User: The target is an acetyltransferase (GNAT) family protein from Actinomycetes.

Target sequence: MIVNLRRAAPSDADAVTQVLLRSREESALAVVHTPVEVRRWVGEDLIPGRCTWIALVDERIVGVAAVEDDWLVQHYVVPEAQEHGVGRALLDVAKEHSAGALQIHLYQRNVRAQRFYAAAGFVVTAAGNGEANPDGEPDLVMSWRQE

Starting antibody Fv, numbered sequentially along each chain: VH: EVQLQQSGPELVQPGASVKISCKTSGYSFLEHVIHWVKQSHGKSLEWIGGIFALSGATSYKQSFKDKATLTVDKSSSTAYMELNSLTSEDSAVYYCATGNFRYWGQGTLVTVSA VL: DILLTQSPAILSVSPGERVSFSCRASQSVKNNLHWFQQRINGSPRLLIEYTSELASGIPSRFSGSGSGTDFTLTINSVESEDIADYYCQQMYSTVKTFGSGTKLEIK

Backbone model:
Amino acid sequence: MIVNLRRAAPSDADAVTQVLLRSREESALAVVHTPVEVRRWVGEDLIPGRCTWIALVDERIVGVAAVEDDWLVQHYVVPEAQEHGVGRALLDVAKEHSAGALQIHLYQRNVRAQRFYAAAGFVVTAAGNGEANPDGEPDLVMSWRQE
Amino acid sequence: EVQLQQSGPELVQPGASVKISCKTSGYSFLEHVIHWVKQSHGKSLEWIGGIFALSGATSYKQSFKDKATLTVDKSSSTAYMELNSLTSEDSAVYYCATGNFRYWGQGTLVTVSA
Amino acid sequence: DILLTQSPAILSVSPGERVSFSCRASQSVKNNLHWFQQRINGSPRLLIEYTSELASGIPSRFSGSGSGTDFTLTINSVESEDIADYYCQQMYSTVKTFGSGTKLEIK
Repeated sequence: MIVNLRRAAPSDADAVTQVLLRSREESALAVVHTPVEVRRWVGEDLIPGRCTWIALVDERIVGVAAVEDDWLVQHYVVPEAQEHGVGRALLDVAKEHSAGALQIHLYQRNVRAQRFYAAAGFVVTAAGNGEANPDGEPDLVMSWRQE
Repeated sequence: EVQLQQSGPELVQPGASVKISCKTSGYSFLEHVIHWVKQSHGKSLEWIGGIFALSGATSYKQSFKDKATLTVDKSSSTAYMELNSLTSEDSAVYYCATGNFRYWGQGTLVTVSA
Repeated sequence: DILLTQSPAILSVSPGERVSFSCRASQSVKNNLHWFQQRINGSPRLLIEYTSELASGIPSRFSGSGSGTDFTLTINSVESEDIADYYCQQMYSTVKTFGSGTKLEIK
């Protein structure tokens, strides 16, 4: 499977929206917002306002990663493209374009993502019981720093 | 279009505190880092700190760690900066910025007078 | 903190001239160097991000170059609306820093 990576362009907004919506149960943003709200945010904020990369397989957009400051704010791959190294390829681009540090917010229930990031050199640096979150979900922050 | 609207000017007494707001408008999600910047009259820009709205995680320039407190209200998409123990040295225009400084608020003038 | 040194403090040029602004970092910031314009009584406005990428809505007469520690902002043909202060900024470190600025004046 050949994964191509490039910066997102305005014309990618519909496809990027579908990646986010199809990853809904792993995305805090997609859980609390309607598809119309997500599409508008992608076109008006995510793509033009962030450092956003997309992953393509067979010219189809299957993954997205977006960075603001040292926060990896979006990192999702459609279900059928998971387990094929797409997520790691996007993460490696995010690391390469960082200032040598990245952070990500995760729910504690998302054990699979925690294992993925741990294998990629991230460690837990904060945890919460969910009292500060609108959805009440316990969460954590995982952090990576380039040596 | 992402827009940042800051609260209005403040005239305050030395030793008081002030809380400046920065509201994002439109369709923004709270997955933004909100940065705060000080500009004293006739001087350059000085970064104060930043807050990631979703996690509440903060970073501060060392000189502002005891001066500024950054918070967010997720439900109203509003970031706040509180400045405590004000002195004449704190008189400045304060900006919020986001999207890696692509979007800036209009600035809030804080004047500390005896 | 990474120190950014801008030179000169003031540039005075005629309309239509080419002008360059210099920014030197105290250590490498790779390409994580950005340029801002601030007109009198205005908020800062992003011109160039990541050394050479023109920000949305910025005229093509603006360009950026450099790497590591030495960076240049160029206005190919200065217009009267370009009267402003110009700042470089690094986001390479967690602590963001700005240069002291260069004031552009039109003769």

Advisor: Every structure and binding effect here is a computed prediction, presumably a fair guess but never a measurement.

User: With H: and L: marking the antibody's heavy and light chains, and target residues left unprefixed, what does H:Thr98Val + H:Asn100His + L:Ser93Leu do?

Advisor: It is predicted to impair binding. H:Val98 lacks the hydroxyl with which threonine hydrogen-bonds to the target's Glu68. H:Asn100 rests against Glu68 and bonds to the Asp69 backbone, whereas histidine only grazes them. L:93 hardly reaches Ala99 either way. The lost bonds probably outweigh a new one from H:His35 to Asp69, though no single substitution can be blamed.

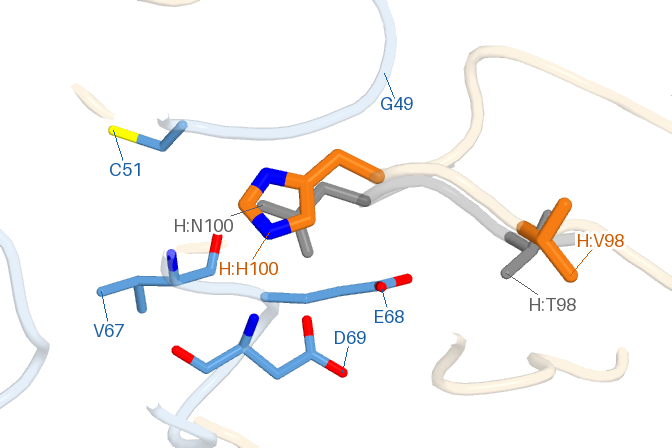
H:Asn100His and H:Thr98Val are shown with old side chains in gray, new ones in orange, and target residues, including Glu68 and Asp69, in blue. Throughout, dashed lines are the polar contacts of just the one model drawn; the discussion ignores those that don't recur across predictions.

User: What about H:Val33Gly?

Advisor: Predicted affinity decreases sharply. H:Val33 lies against Glu68, Asp69 and Trp71 and makes a backbone hydrogen bond to Glu68. The mutant cannot be placed reliably on the target, but glycine presumably leaves a gap and loosens the loop.

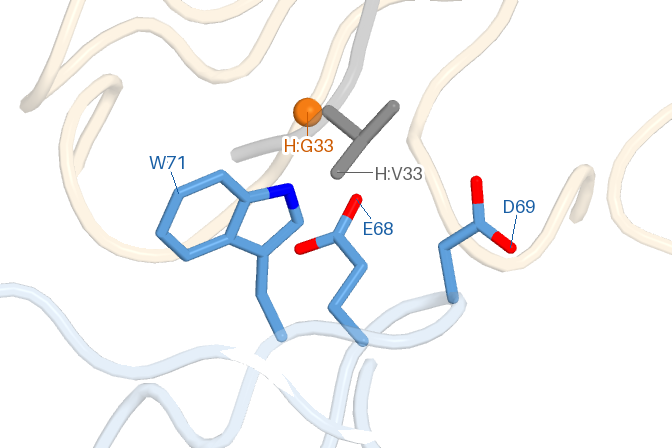
H:Val33Gly is overlaid on the earlier pose beside Glu68, Asp69 and Trp71.

User: And H:Asn100Tyr?

Advisor: This is predicted to impair binding severely, with no dependable bound arrangement. Asparagine's compact amide reaches the Asp69 backbone while fitting against Glu68, and a large ring probably cannot do both.

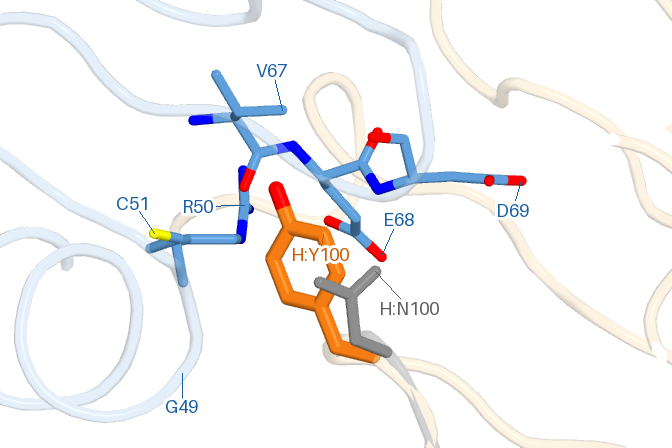
H:Asn100Tyr is superimposed on the earlier pose near Val67, Glu68 and Asp69.

User: How does H:Asn100Lys fare?

Advisor: Predicted affinity again decreases greatly, and the binding mode is uncertain. A positive charge might seem suited to Glu68 and Asp69, but asparagine's hydrogen bond is to the backbone. The site appears to depend more on size and geometry than on charge.

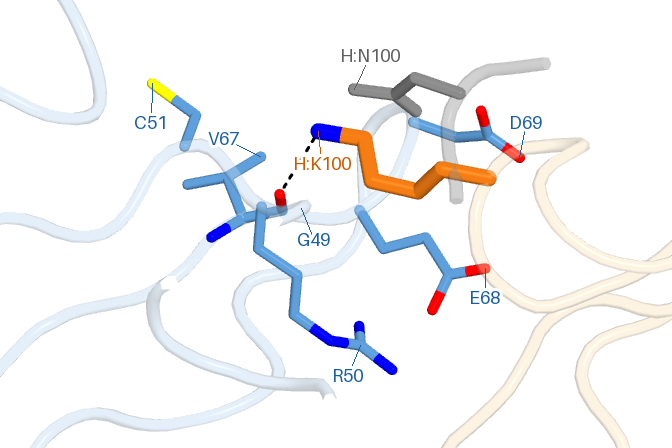
H:Asn100Lys is shown with Arg50, Glu68 and Asp69.

User: What happens with H:Phe29Met + H:Phe52Asp + L:Glu53Lys?

Advisor: The combination is predicted to impair binding heavily, leaving no trustworthy view of its contacts. It removes the H:Phe52 ring from Trp71 and Val73, and puts a positive charge where L:Glu53 forms a salt bridge with Arg7. H:Phe29 has no consistent target contact. Any of the three could contribute.

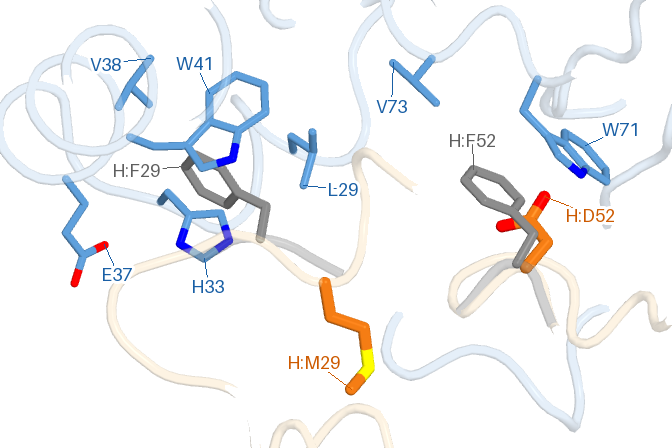
H:Phe52Asp and H:Phe29Met are laid over the earlier pose with Trp41, Trp71 and Val73.

User: What does H:Phe29His do alone?

Advisor: Predicted affinity decreases, and the mutant's placement is unclear. Contacts do not explain this, since H:Phe29 makes no steady ones with the target. Its ring may support the first heavy-chain loop from within.

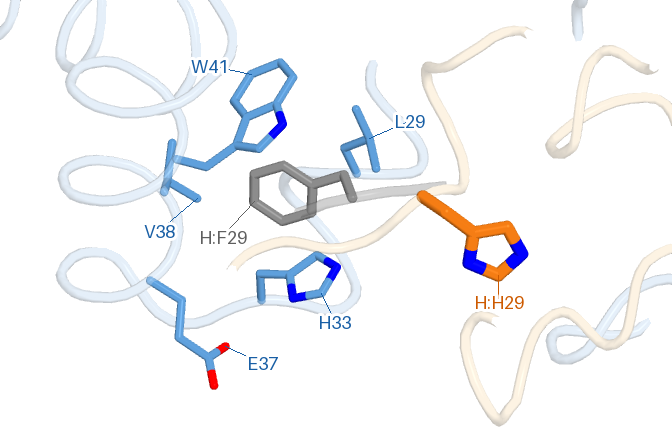
H:Phe29His is overlaid on the earlier pose with the target's Leu29, His33 and Trp41.

User: And H:Phe52Val?

Advisor: It is predicted to impair binding strongly, so the starting sequence remains the best design so far. No reliable complex emerges. Valine is hydrophobic too, but probably too short to replace a broad aromatic face against Trp71 and Val73.

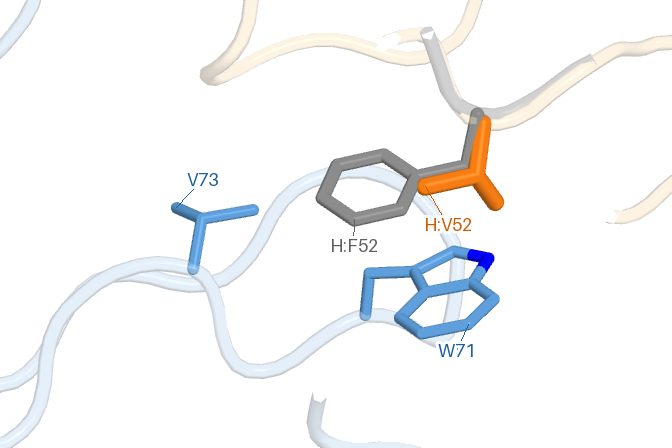
H:Phe52Val is superimposed on the earlier pose beside Trp71 and Val73.

User: What is the effect of H:Glu31Asp?

Advisor: Predicted affinity increases, making this the best design so far. Glutamate touches Leu29, hydrogen-bonds to Gln74 and has a backbone hydrogen bond with Arg50. Aspartate keeps the Gln74 bond and forms a salt bridge with Arg50. Being one carbon shorter seems to position the same charge better.

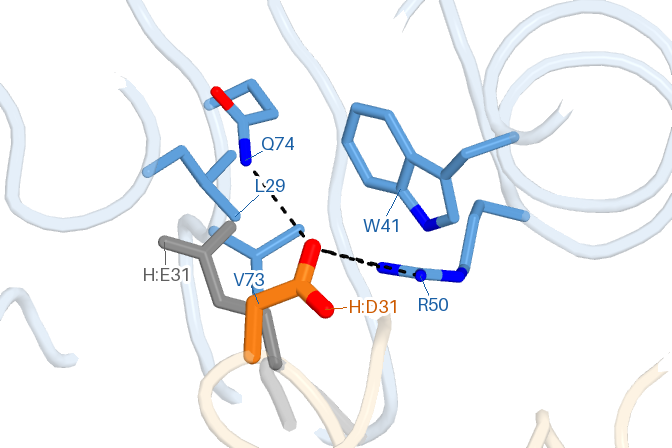
H:Glu31Asp is shown among the target's Leu29, Arg50 and Gln74.

User: With H:Asp31 carried forward, what does H:Asn100Tyr do?

Advisor: Once more it is predicted to impair binding severely, without a settled binding mode. The gain at H:31 evidently does not make up for replacing the asparagine that fits against Glu68 and Asp69.

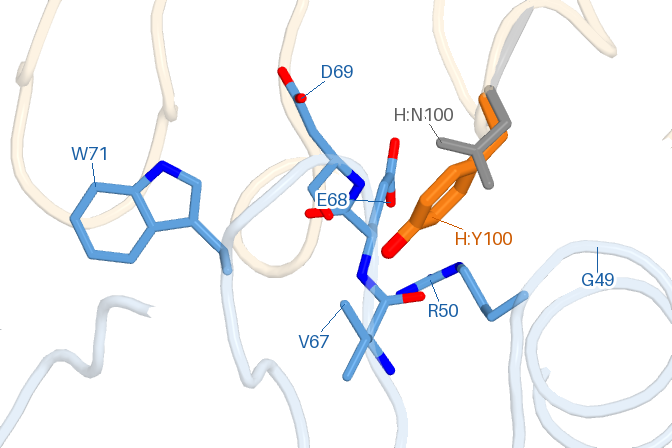
H:Asn100Tyr is laid over the earlier pose near Glu68, Asp69 and Trp71.

User: How about H:His32Arg?

Advisor: This substitution is predicted to improve binding and joins H:Asp31 in the best design so far. Histidine hydrogen-bonds to Asp45, Arg50 and Glu68. Arginine forms salt bridges with both acids, which apparently outweighs sitting near the positive Arg50. Elsewhere, L:Glu49 pairs with Arg7, H:Ser28 bonds to Arg50 and L:Tyr50 to the His97 backbone, while a few contacts disappear, including the bond from H:Lys74 to Asn133.

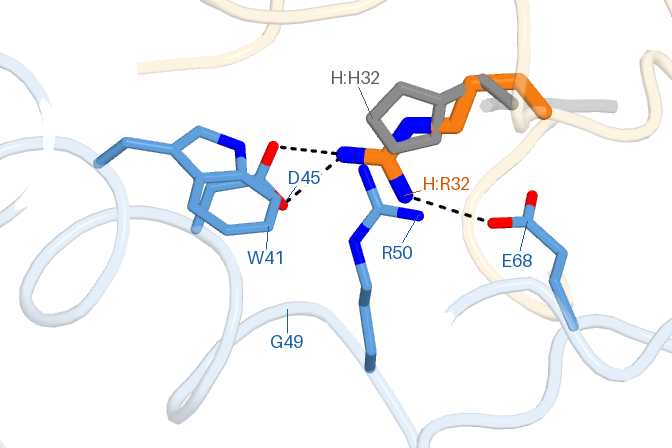
H:His32Arg is shown with Asp45, Arg50 and Glu68.

User: What comes of H:Leu30Phe + H:Thr98Tyr + H:Arg102Trp?

Advisor: Predicted affinity decreases steeply. Three large rings replace residues already in contact: H:Leu30 with Pro134, H:Thr98 with Glu68, and H:Arg102 with Gly49 and Arg50. Crowding is plausible, but the modelled complex is too uncertain to show where.

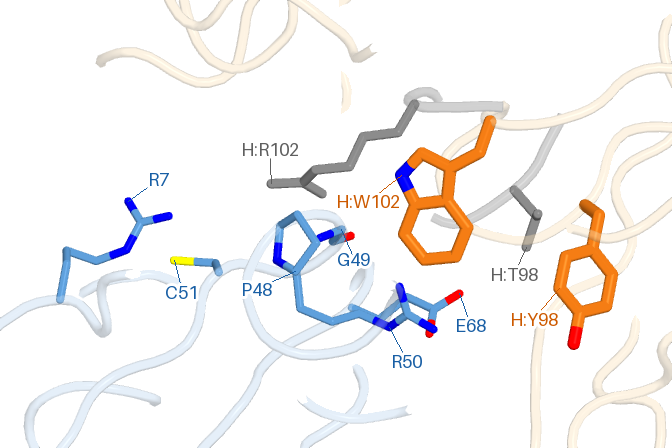
H:Arg102Trp and H:Thr98Tyr appear with Gly49, Arg50 and Glu68.

User: And H:Leu54Phe?

Advisor: It is predicted to impair binding. Leucine rests on His105, and phenylalanine reaches Leu29 and Asn133 as well, while L:Met91 loses contact with Asp69. These changes do not clearly explain the result, and touching more of the target need not mean fitting it better.

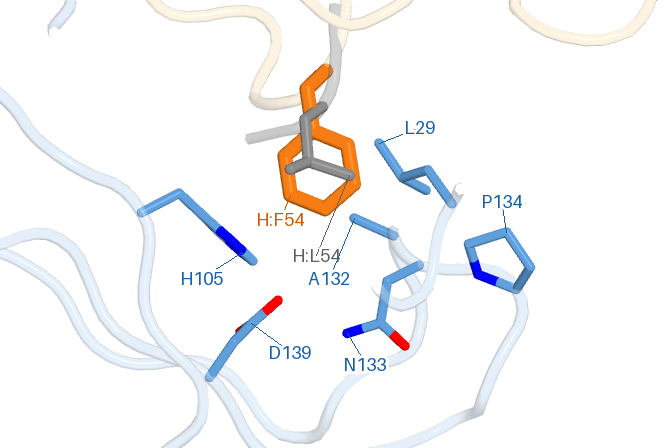
H:Leu54Phe is shown beside the target's Leu29, His105 and Asn133.

User: What does H:Arg102Ser do?

Advisor: Predicted affinity decreases. Serine removes a positive charge near Arg7 and bonds to the Gly49 backbone, but gives up arginine's packing against Arg50. The hydrogen bonds from H:Ser28 to Arg50 and H:Thr98 to Glu68 also vanish. Those losses may cost more than new contacts with Glu44 and Asp45 return.

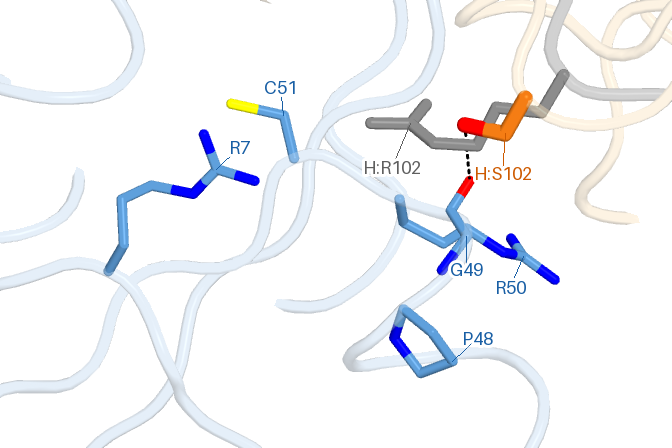
H:Arg102Ser appears with Arg7, Gly49 and Arg50.

User: What about H:Arg32His + H:Arg102His + L:Ser93Asn?

Advisor: This mutant is predicted to impair binding greatly. At H:32, the salt bridges to Asp45 and Glu68 revert to hydrogen bonds. H:His102 leaves Arg7 and Arg50, keeps Gly49 and bonds to the Pro48 backbone, while L:93 still only brushes Ala99. Undoing the favorable arginine at H:32 is a likely contributor, though it may not account for the whole drop.

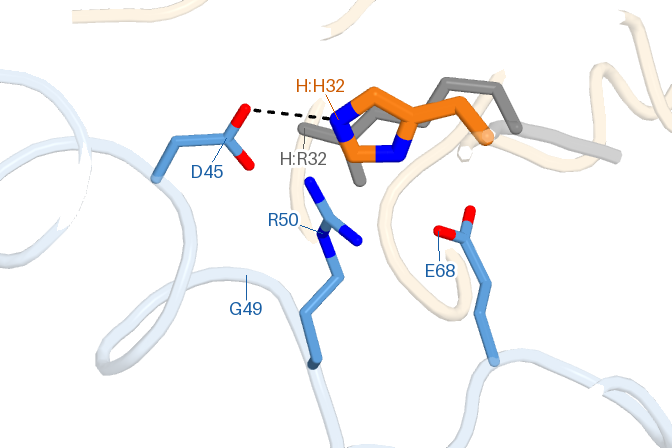
H:Arg32His is shown near Asp45, Arg50 and Glu68.

User: What is the effect of H:Arg32Gly + H:Phe52Ser + H:Leu54Trp?

Advisor: Predicted affinity decreases drastically, and no credible bound structure results. Glycine removes the salt bridges to Asp45 and Glu68, serine removes the ring against Trp71 and Val73, and tryptophan adds bulk beside His105. All three are plausible causes.

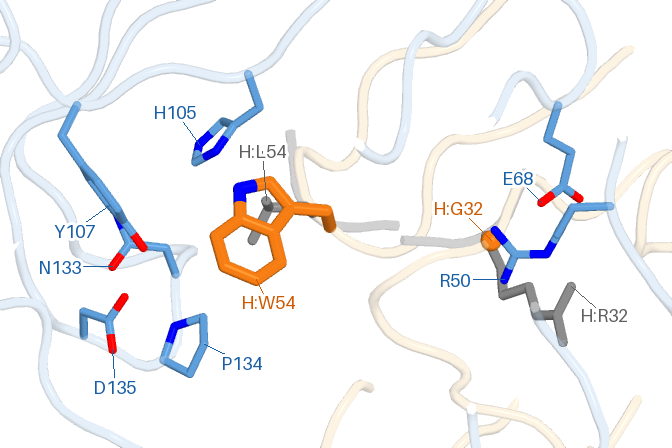
H:Leu54Trp and H:Arg32Gly appear with Glu68, His105 and Asn133.

User: How does H:Ser55Phe + H:Arg102His + L:Asn32His fare?

Advisor: Predicted affinity increases, and all three substitutions enter the best design so far. H:Ser55 only skims Trp71 and Val141, whereas phenylalanine settles against His105, Ala126 and Val141. H:His102 again avoids the like charge near Arg7 and bonds to the Pro48 backbone, this time with H:Arg32 retained. L:His32 turns a glancing contact into a hydrogen bond with the His97 backbone and packing against Ser98, although L:Tyr50 loses its own bond to His97. Each change could help, but their shares cannot be separated.

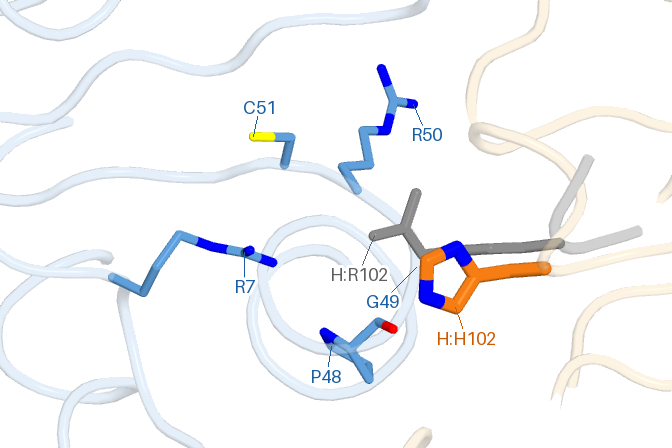
H:Arg102His is shown with Arg7, Pro48 and Gly49.

User: With those three carried forward, what does H:Phe52Tyr + H:Leu54Arg + L:Ser93Gly do?

Advisor: Predicted affinity is essentially unchanged, so these substitutions are not kept. H:Tyr52 keeps a ring against Trp71 and trades Val73 for His105. H:Arg54 retains His105 but loses leucine's contacts with Ala28, Leu29 and Asn133, and L:Gly93 gives up a faint contact with Ala99. Small gains and losses may cancel.

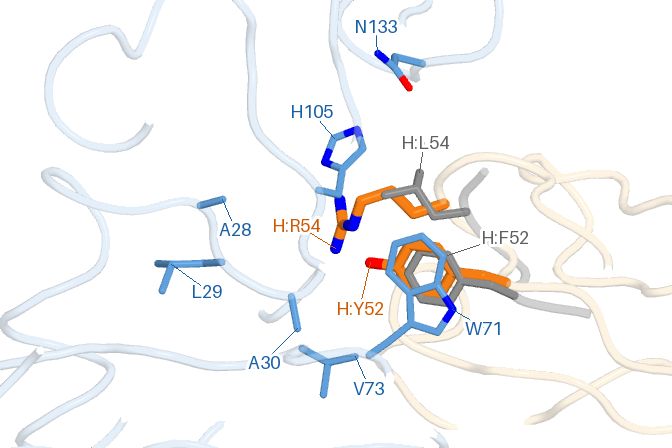
H:Leu54Arg and H:Phe52Tyr are shown with Trp71, Val73 and His105.

User: Which design is best overall, and what does this target want?

Advisor: The best carries H:Glu31Asp + H:His32Arg + H:Ser55Phe + H:Arg102His + L:Asn32His. Its predicted affinity is far above the start's, and its interface is modelled with confidence.

Final sequence: VH: EVQLQQSGPELVQPGASVKISCKTSGYSFLDRVIHWVKQSHGKSLEWIGGIFALFGATSYKQSFKDKATLTVDKSSSTAYMELNSLTSEDSAVYYCATGNFHYWGQGTLVTVSA VL: DILLTQSPAILSVSPGERVSFSCRASQSVKNHLHWFQQRINGSPRLLIEYTSELASGIPSRFSGSGSGTDFTLTINSVESEDIADYYCQQMYSTVKTFGSGTKLEIK

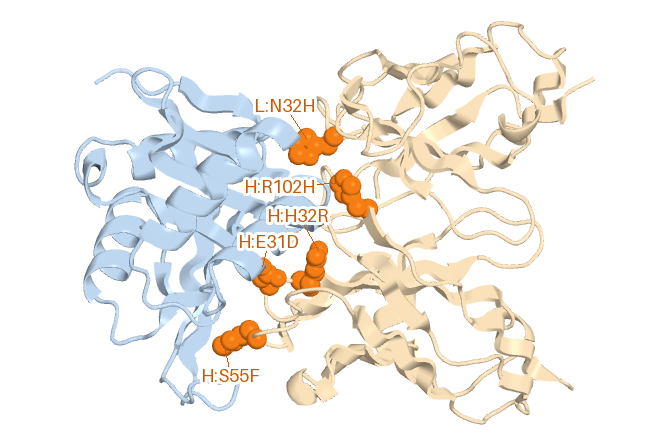
The final complex shows the target in pale blue and the binder in pale orange, with side chains that differ from the start as orange spheres.

The predictions favor a close fit around Glu68 and Asp69, with valine at H:33 and compact hydrogen-bonding residues at H:98 and H:100. They favor matched charges: a short acid at H:31 for Arg50 and arginine at H:32 for Asp45, alongside L:Glu49 and L:Glu53 facing Arg7 and L:Lys96 facing Asp69. Trp71 appears to need an aromatic ring at H:52. Phenylalanine at H:55 and backbone-bonding histidines at H:102 and L:32 are favored as a group.

They disfavor long or bulky residues at H:100, stripping down H:33 or H:52, serine at H:102, phenylalanine at H:54, and histidine in place of H:Phe29, even though that residue does not consistently touch the target.